# Reshaping a nanobody interface, swap by swap

The target is a pyridoxamine 5'-phosphate oxidase N-terminal domain-containing protein from Actinomycetota.

Target sequence: MTEPLPANVRAFVEAQPVGILATTRPDGSIRQSLVYHVLDGDRIEISTLGSRAKARDVARIGRASYCVPAHERPFASVTLEGPARIVTEGAGAITTALFGKIFGTPPDPPLTDEAVAAMDRVILELTVARAYGASYLPED

Starting nanobody, numbered sequentially along its chain: DVQLQESGGGLVQAGGSLRLSCAASGSINRMLILGWWRQAPGKEREFVARIYLGDSPELADSVKGRFTISIDSAENTLALQMNRLKPEDTAVYYCFALDDGNYWGQGTQVTVSS

Co-folded model of the target and the binder:
Amino acid sequence: MTEPLPANVRAFVEAQPVGILATTRPDGSIRQSLVYHVLDGDRIEISTLGSRAKARDVARIGRASYCVPAHERPFASVTLEGPARIVTEGAGAITTALFGKIFGTPPDPPLTDEAVAAMDRVILELTVARAYGASYLPED
Amino acid sequence: DVQLQESGGGLVQAGGSLRLSCAASGSINRMLILGWWRQAPGKEREFVARIYLGDSPELADSVKGRFTISIDSAENTLALQMNRLKPEDTAVYYCFALDDGNYWGQGTQVTVSS
Repeated sequence: MTEPLPANVRAFVEAQPVGILATTRPDGSIRQSLVYHVLDGDRIEISTLGSRAKARDVARIGRASYCVPAHERPFASVTLEGPARIVTEGAGAITTALFGKIFGTPPDPPLTDEAVAAMDRVILELTVARAYGASYLPED
Repeated sequence: DVQLQESGGGLVQAGGSLRLSCAASGSINRMLILGWWRQAPGKEREFVARIYLGDSPELADSVKGRFTISIDSAENTLALQMNRLKPEDTAVYYCFALDDGNYWGQGTQVTVSS
């Protein structure tokens, strides 16, 4: 981690439900998909299936780019880049937190790592090394 | 990506029943949320029913007791059983899945005549 996220960027990213994930296909071309996320420290956590192409891209390349657009005016965005990996440890807790963010009420009891693994569910984790495009965000 | 395709829509008399089905390209029982939304002419899309993995189904108050949502794992389909249909149920019905993002079907028309 070379630069921690500024408070206004963190607040913006936490407030948005979705972003556009860019990963690299085997032929070097770009794959984009709209995904839900949670922010934990300087890490973007995305719950997905291990069999999904975006997850396989990350497992192979170890990098991703993630653009978080505002859902309303003024239309701002922040792009987050860095190392990315596929994680299974802690996936139950992260998927539980994601449910809470999307629906306001997390699963109770919380999902376990074993439960989500039985569904082939993994976490695509982006460690934010660079953030840019924040010029229209409110200041602290 | 997940592709969803609805079927079972049509014209039905008030008080009648219809069963909608939604086929998925991926394993449907591994989705975080599965559900049905509908859109009547000139109105916004509204929630009808959803099912959370490992949880009880949730239905909109306007359809509670009349509609049932279910998963057929063997057929890899999501179903909506609609009983005691009313003209107010006339809409395009959309299959919905949430996983890493949102996935929508193209919709099937349900028309309830008086």

Every structure and binding outcome described here comes from computation rather than experiment.

## 1. p.Met31Phe and p.Asn102Asp

In the binder, Met31 of CDR1 grazes target Arg52, while Asn102 of CDR3 lies against target Tyr36 and hydrogen-bonds to it. The predicted effect of the two swaps is positive, and this design becomes the baseline for comparison.

Asp102 keeps both interactions, and Phe31 only brushes target Arg52 and Met119. The gain may be indirect: binder Arg30 adds a salt bridge to target Asp120, and binder Leu53 and Asp99 now meet target Phe99 and Leu49, respectively.

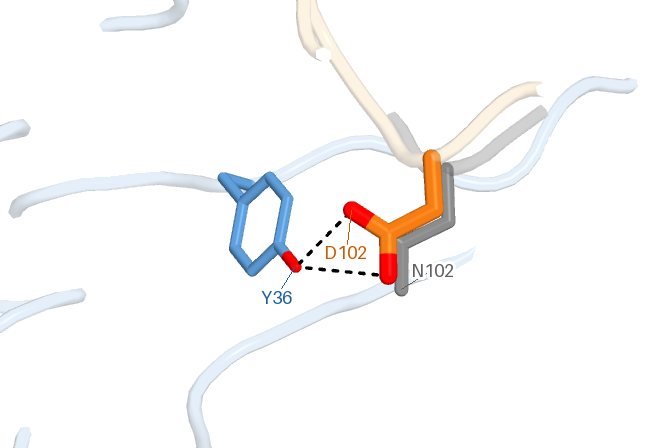
The p.Asn102Asp swap beside target Tyr36, with the old side chain gray, the new one orange and the target blue. The close-ups each come from a single predicted structure, whose polar contacts are dashed; a bond that most other predictions lack is treated as absent in the text.

## 2. p.Leu32Tyr and p.Tyr103Glu

Binder Leu32, in CDR1, rests on target Thr95 and Arg121, and Tyr103 in CDR3 hydrogen-bonds to target Arg52. The predicted effect is strongly negative, so the baseline stands.

No reliable bound arrangement emerges. A larger, more polar ring may fit poorly at position 32, but either swap could be responsible.

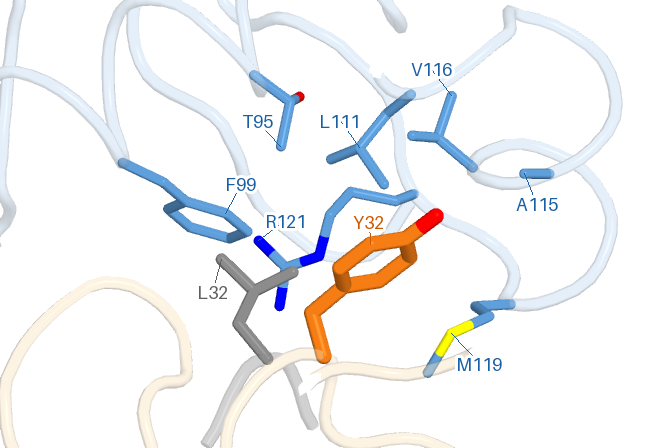
The p.Leu32Tyr swap among target residues including Thr95, Phe99 and Arg121.

## 3. p.Arg30Trp and p.Tyr103Asp

Arg30 in CDR1 touches target Leu49 and Met119, pairs with Asp120, and hydrogen-bonds to Ser51 and, through its own backbone, Arg121. Binder Tyr103 bonds to target Arg52. This design has a large negative predicted effect and is dropped.

Asp103 forms a salt bridge with target Arg52, but Trp30 retains only the Met119 contact. The bulky indole plausibly unseats this part of CDR1.

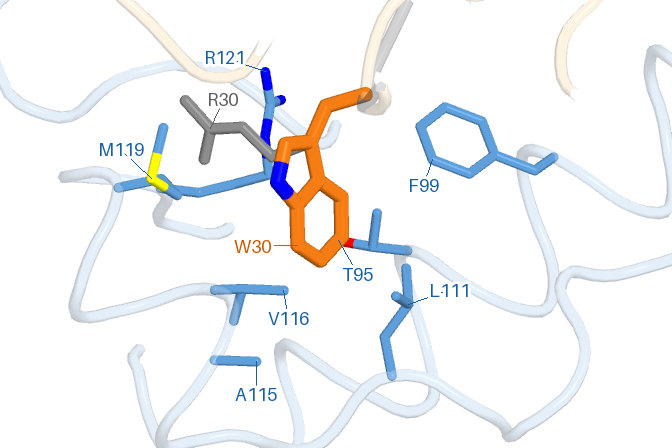
The p.Arg30Trp swap, with the old binder laid onto the new pose and target residues including Met119 and Arg121.

## 4. p.Tyr52Glu, p.Asp99Leu and p.Gly101Arg

Tyr52 in CDR2 leans on target Phe99. In CDR3, Asp99 forms salt bridges with target Arg52 and Arg121, and Gly101 skims the target strand from Leu34 to Tyr36. The predicted effect is sharply negative, and none of the swaps is kept.

The complex cannot be modelled with confidence. Possible causes include a carboxylate facing phenylalanine, a hydrocarbon between two arginines, and crowding at the strand.

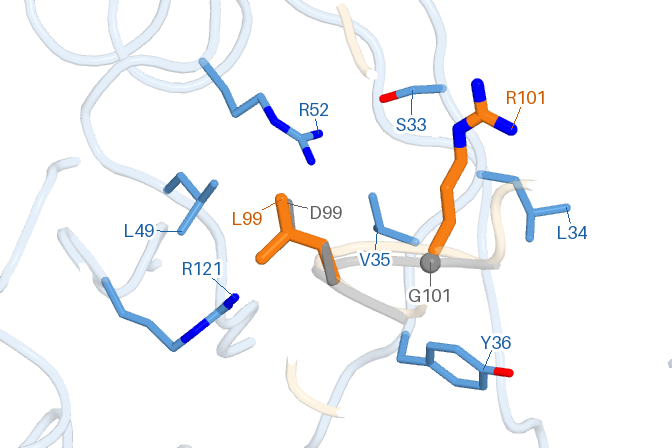
The p.Asp99Leu and p.Gly101Arg swaps laid onto the earlier design's pose, near target Tyr36, Arg52 and Arg121.

## 5. p.Leu98Ala and p.Asp100Pro

In CDR3, Leu98 nestles against target Tyr36, Ile102 and Phe103. Binder Asp100 touches target Val35, pairs backbones with Tyr36, hydrogen-bonds to Thr48, and makes salt bridges with Arg52 and Lys54. With a strongly negative predicted effect, the design is discarded.

It has no dependable pose. Proline lacks both a charge and a backbone amide hydrogen, and alanine offers little hydrophobic surface, so two anchors may be lost together.

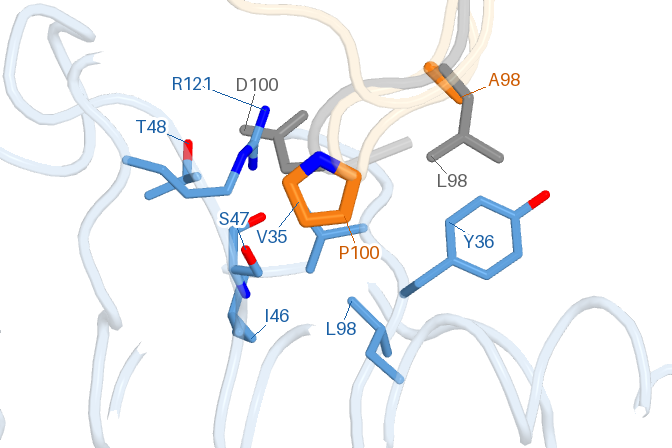
The p.Asp100Pro and p.Leu98Ala swaps laid onto the earlier design's pose, near target Val35, Tyr36 and Thr48.

## 6. p.Arg30Asn, p.Asp55Leu and p.Leu98Val

Binder Arg30 reaches target Ser51 and Asp120 among other partners, Asp55 in CDR2 has no lasting contact, and binder Leu98 meets target Tyr36, Ile102 and Phe103. The predicted effect is about neutral, leaving the baseline unchanged.

Asn30 still touches target Leu49 and Met119 and keeps its backbone bond to Arg121, suggesting that the salt bridge is dispensable. Val98 reaches only target Phe103, Leu55 finds no steady partner, and binder Leu53 picks up target Met119.

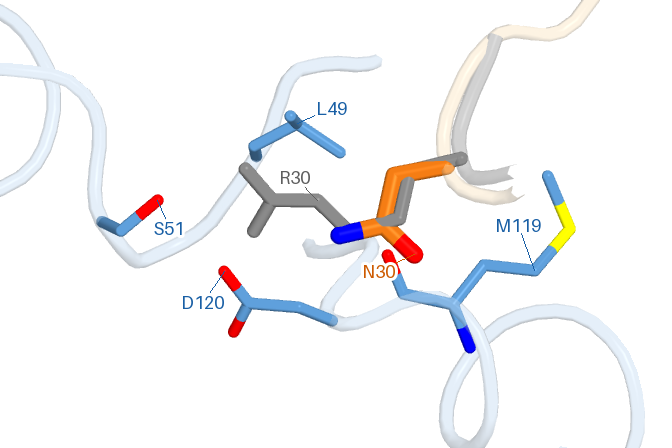
The p.Arg30Asn swap with target Leu49, Ser51, Met119 and Asp120.

## 7. p.Ile33Met and p.Tyr52Arg

Ile33 in CDR1 contacts the target's helical Phe99 and Phe103, while binder Tyr52 reaches only Phe99. Here the predicted effect is positive, and both swaps enter the baseline.

Met33 touches just Phe103, but the binder's new Arg52 spans both rings. Arginine's long chain and flat guanidinium group suit aromatic surfaces, which may explain the gain, although neither swap is tested alone. Binder Arg30 loses its salt bridge.

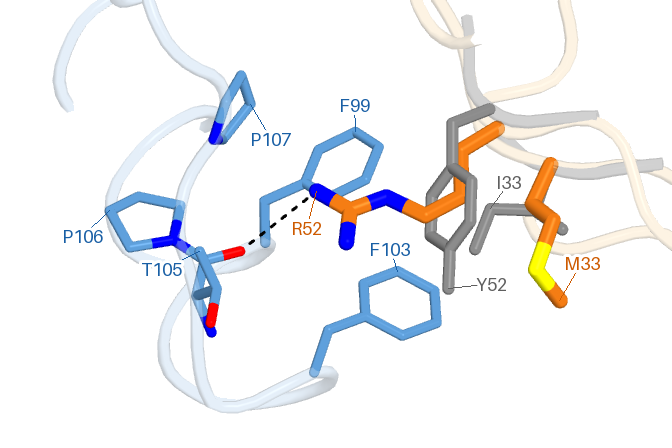
The p.Tyr52Arg and p.Ile33Met swaps near target Phe99, Phe103 and Pro107.

## 8. p.Asn29Leu, p.Arg52Met and p.Gly101Ser

Asn29 in CDR1 grazes target Met119, binder Arg52 covers the two phenylalanines, and Gly101 lies lightly along the target strand. The predicted effect is negative, and the baseline is retained.

Leu29 remains peripheral, and Met52 misses target Phe103. Ser101 presses on target Tyr36, while neighboring binder Asp100 loses its packing against target Lys54. Reduced aromatic coverage or a nudged CDR3 could outweigh the restored salt bridge from binder Arg30.

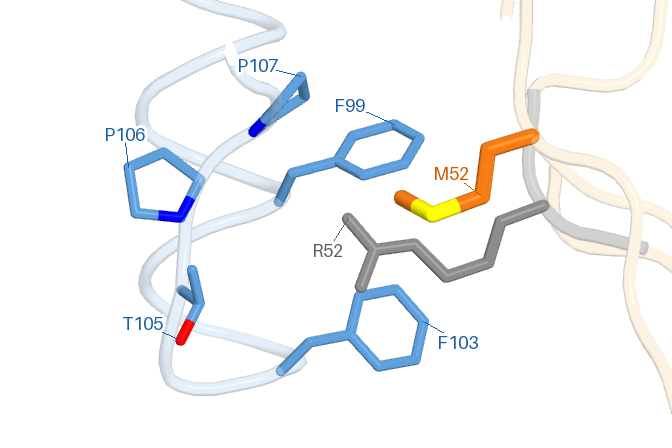
The p.Arg52Met swap beside target Phe99, Phe103 and Pro107.

## 9. p.Leu32Val, p.Arg52Leu and p.Asp102Val

Binder Leu32 sits on target Thr95 and Arg121, binder Arg52 on Phe99 and Phe103, and binder Asp102 on Tyr36. The swaps are rejected, as their predicted effect is strongly negative.

No trustworthy pose is available to explain why. Valine cannot supply Asp102's side-chain hydrogen bond, and the shorter residues at 32 and 52 may leave gaps.

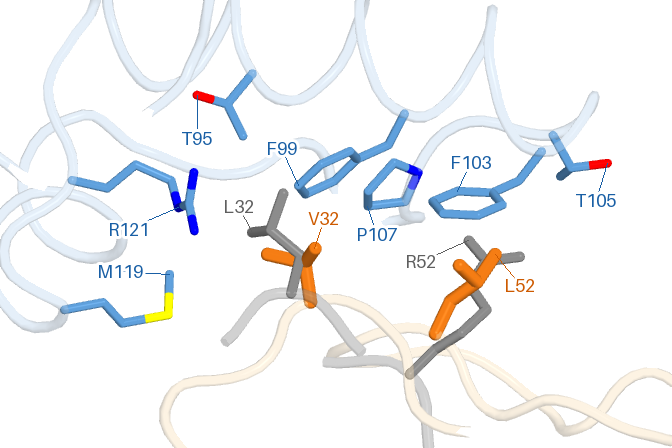
The p.Leu32Val and p.Arg52Leu swaps near target Thr95, Phe99, Phe103 and Arg121.

## 10. p.Leu32Trp and p.Leu98Val

Two binder leucines change: Leu32, against target Thr95 and Arg121, and Leu98, against target Tyr36, Ile102 and Phe103. The predicted effect is negative, so both leucines stay.

Trp32 adds target Phe99, Phe103 and Met119, while Val98 keeps only Phe103. However, binder Arg30 loses its backbone bond to target Arg121, and binder Leu53 leaves target Leu111 and Met119. Since Val98 appears in neutral design 6, tryptophan displacing its neighbors is the likelier cause.

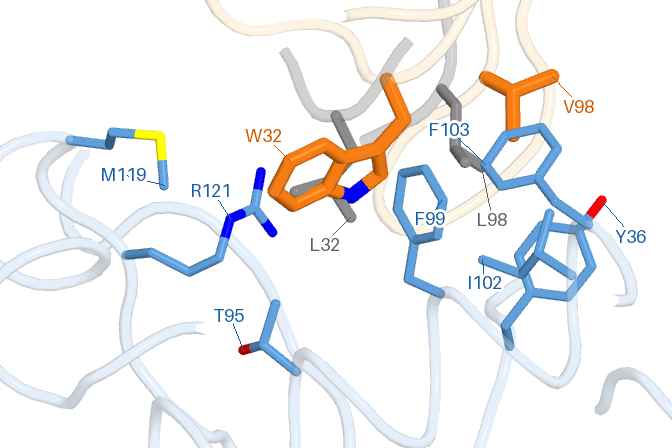
The p.Leu32Trp and p.Leu98Val swaps amid target Tyr36, Thr95, Phe103 and Arg121.

## 11. p.Leu53Val, p.Gly54Asn and p.Asp55Leu

Within CDR2, Leu53 touches target Leu111 and Met119, whereas Gly54 and Asp55 have no stable partners. A positive predicted effect makes this design the baseline.

CDR2 now engages a proline-rich target loop. Asn54 lies along Pro107, Asp108 and Pro109, pairing backbones with Asp108 and hydrogen-bonding to the backbone of Pro109. Val53 meets target Phe99 and Leu111, and Leu55 meets Phe99 and Pro107. Hydrogen bonds flanked by hydrophobic packing probably help, as may new bonds from binder Asp100 and Tyr103 to target Arg52.

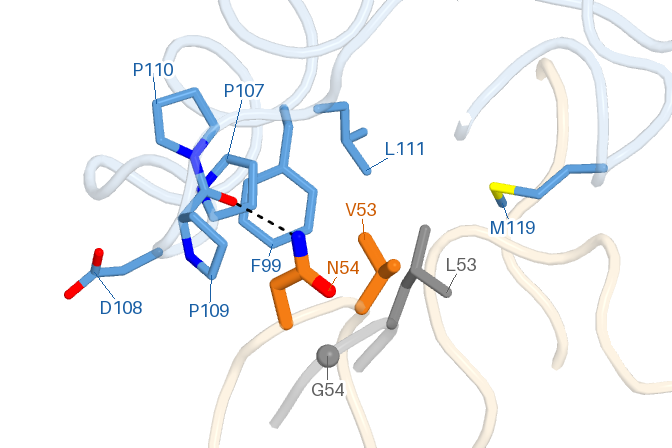
The p.Leu53Val and p.Gly54Asn swaps with target Phe99 and the stretch from Pro107 to Leu111.

## 12. p.Leu34Met and p.Asp99Ser

Binder Leu34, in CDR1, makes no persistent contact, while Asp99 touches target Leu49 and pairs with target Arg52 and Arg121. The predicted effect is essentially neutral, and neither swap is adopted.

Met34 also lacks a partner. Ser99 replaces the salt bridges with hydrogen bonds to target Arg121, and binder Leu98 loses target Phe103. A polar group at 99 apparently serves without a charge.

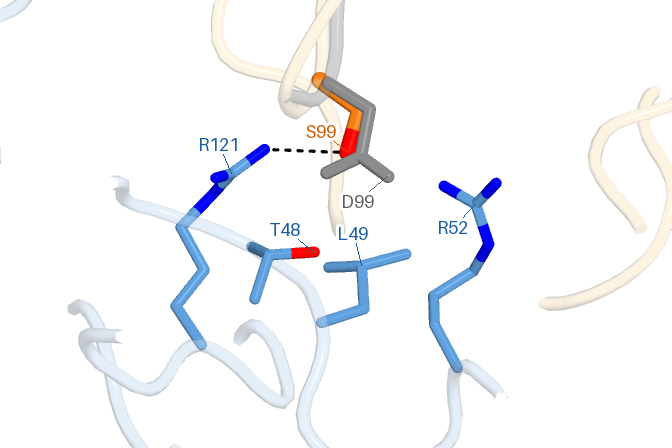
The p.Asp99Ser swap with target Thr48, Leu49, Arg52 and Arg121.

## 13. p.Leu32Phe, p.Val53Ala and p.Leu55Glu

Binder Leu32 contacts target Thr95 and Arg121. Val53 and Leu55 share target Phe99 and reach Leu111 and Pro107, respectively. The predicted effect is negative by a wide margin, and the baseline holds.

Phe32 spreads onto target Phe99, Ile102 and Phe103, but Ala53 and Glu55 disengage, and binder Asn54 loses its backbone pairing with target Asp108. Binder Arg52 also leaves Phe99. Removing CDR2's hydrophobic support, perhaps with crowding from Phe32, seems to loosen the loop.

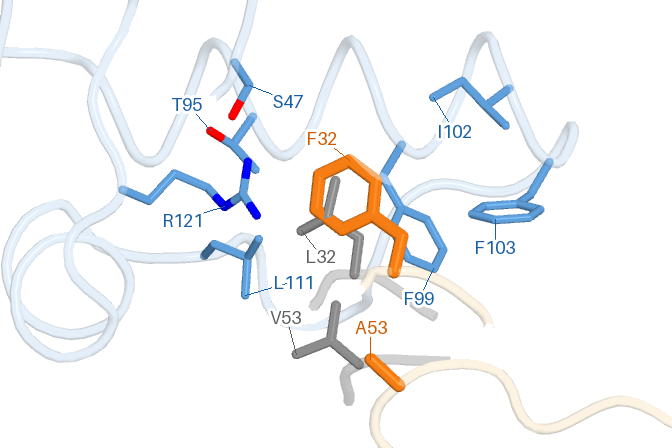
The p.Leu32Phe and p.Val53Ala swaps near target Thr95, Phe99, Phe103 and Leu111.

## 14. p.Leu98Val and p.Asp99Ser

Binder Leu98 lies against target Tyr36, Ile102 and Phe103, and binder Asp99 bridges target Arg52 and Arg121. The predicted effect is close to neutral, so the baseline carries on.

Val98 retains both aromatic partners, Ser99 hydrogen-bonds to target Arg121, and binder Leu32 loses target Thr95. As in designs 6 and 12, these smaller residues seem adequate, perhaps because one remains hydrophobic and the other polar.

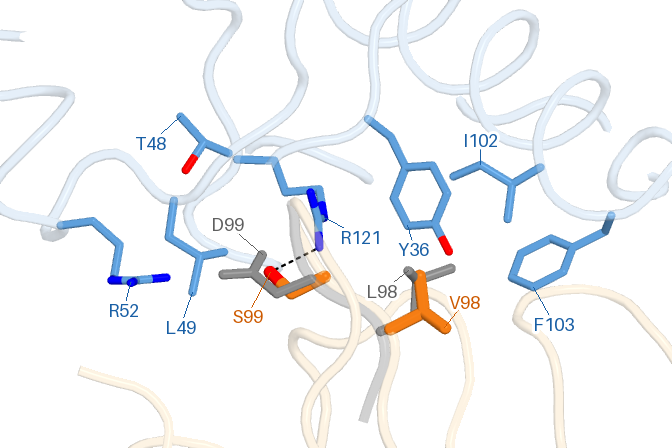
The p.Leu98Val and p.Asp99Ser swaps near target Tyr36, Arg52, Phe103 and Arg121.

## 15. p.Arg30Asn, p.Ser56Pro and p.Asp99Glu

Binder Arg30 bonds to target Ser51, Asp120 and Arg121, Ser56 in CDR2 has no steady contact, and Asp99 pairs with the two target arginines. Together the swaps have a positive predicted effect and are carried forward.

Asn30 keeps its packing against target Leu49 and Met119 and its backbone bond to Arg121. Glu99 retains the salt bridge to target Arg52 and bonds to Arg121 through its own backbone, while binder Asp100 and Tyr103 lose their bonds to target Arg52. These contacts do not explain the gain. Pro56, still without a partner, might stiffen CDR2.

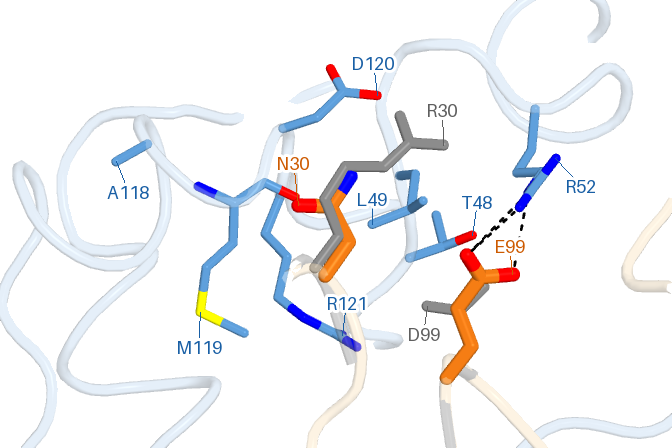
The p.Arg30Asn and p.Asp99Glu swaps beside target Leu49, Arg52, Met119 and Arg121.

## 16. p.Arg50Ile and p.Gly101Val

Arg50 in CDR2 just brushes target Phe103, and binder Gly101 skims target Leu34, Val35 and Tyr36. The predicted effect is negative, and the design is set aside.

Ile50 has no stable contact, while Val101 presses on all three strand residues. Contacts shift elsewhere, with binder Arg52 losing target Phe103 and Val53 trading target Phe99 for Pro107. Bulk at 101 may tilt the binder, though losing Arg50 could also matter.

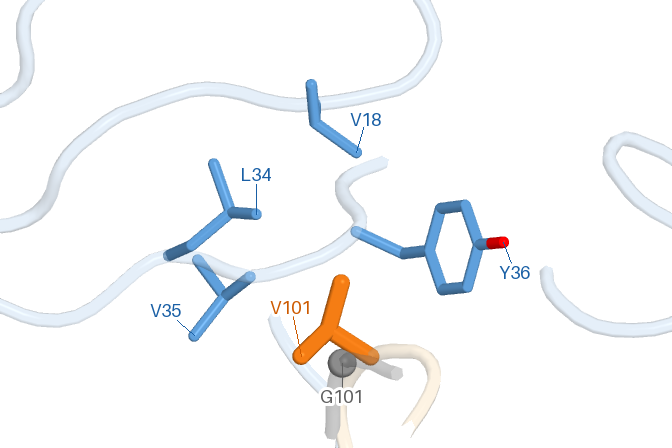
The p.Gly101Val swap with target Val18, Leu34, Val35 and Tyr36.

## 17. p.Leu32Trp and p.Arg52Ile

Binder Leu32 rests on target Thr95 and Arg121, and binder Arg52 spans target Phe99 and Phe103. The predicted effect proves strongly negative, and neither swap survives.

Trp32 contacts much of the target helix, but Ile52 reaches only Phe103. Binder Asn30, Val53 and Asn54 lose target Met119, Leu111 and Pro107, respectively. A large ring at 32 again appears to gain contacts at its neighbors' expense.

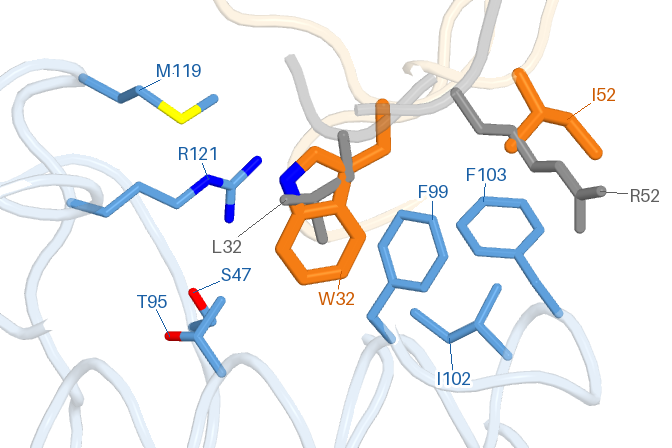
The p.Leu32Trp and p.Arg52Ile swaps among target Thr95, Phe99, Phe103 and Arg121.

## 18. p.Arg52Lys and p.Asp100Glu

Both swaps conserve charge. Binder Arg52 covers target Phe99 and Phe103, while Asp100 touches target Val35 and bonds to Tyr36, Thr48 and Lys54. The predicted effect is negative, and the baseline remains.

Lys52 touches both rings, and Glu100 keeps its backbone pairing and salt bridge but loses the hydrogen bond to target Thr48. Shape therefore seems to matter, whether aspartate's shorter reach, arginine's flat tip, or both.

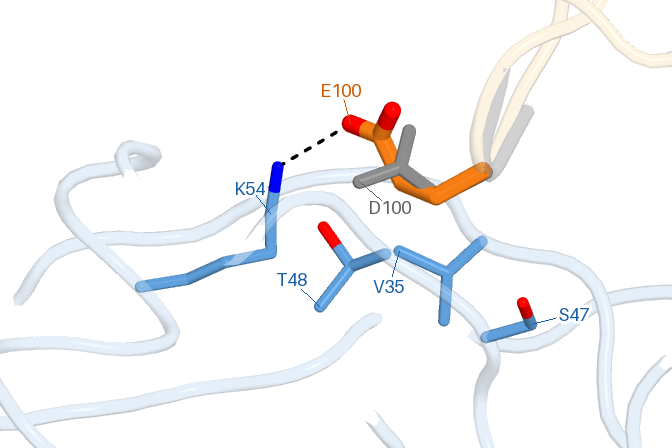
The p.Asp100Glu swap with target Val35, Ser47, Thr48 and Lys54.

## What this target wants from a binder

Design 15 is the best overall, with predicted binding far better than at the start. It carries p.Arg30Asn, p.Met31Phe, p.Ile33Met, p.Tyr52Arg, p.Leu53Val, p.Gly54Asn, p.Asp55Leu, p.Ser56Pro, p.Asp99Glu and p.Asn102Asp.

Final sequence: DVQLQESGGGLVQAGGSLRLSCAASGSINNFLMLGWWRQAPGKEREFVARIRVNLPPELADSVKGRFTISIDSAENTLALQMNRLKPEDTAVYYCFALEDGDYWGQGTQVTVSS

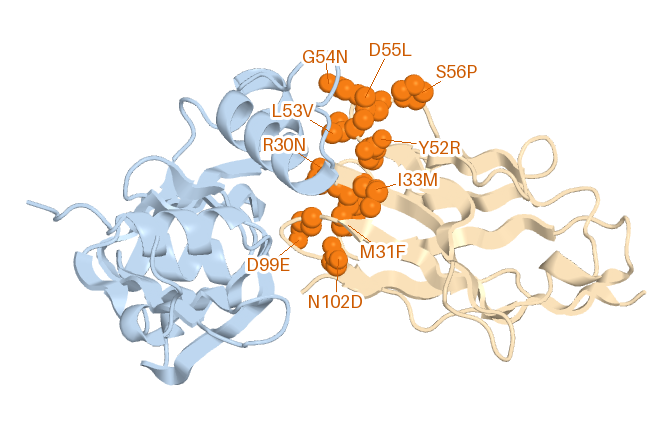
The whole final complex, with the target pale blue, the binder pale orange and side chains that differ from the start as orange spheres.

Because swaps always come in groups, preferences at single positions are inferences. In CDR3, the predictions favor Asp100 bonded to target Tyr36, Thr48 and Lys54, with Asp102 also engaging Tyr36. Position 98 suits leucine and tolerates valine, 99 suits an acidic or small polar residue near the target arginines, and 101 is best left as glycine.

Along the target helix, they favor binder Leu32 against Thr95, Met33 against Phe103, and the binder's Arg52 across Phe99 and Phe103. Hydrophobic residues at 53 and 55 flank Asn54, which bonds to the target loop's backbone. Binder position 30 needs no charge, as asparagine preserves the backbone bond to target Arg121.

The predictions disfavor designs with aromatic residues or valine at binder position 32, tryptophan at 30, acids at 103, replacements for Arg52 or Asp100, or a CDR2 stripped of its hydrophobic side chains. Above all, they discourage bulk that wins local contacts while dislodging the rest of the interface.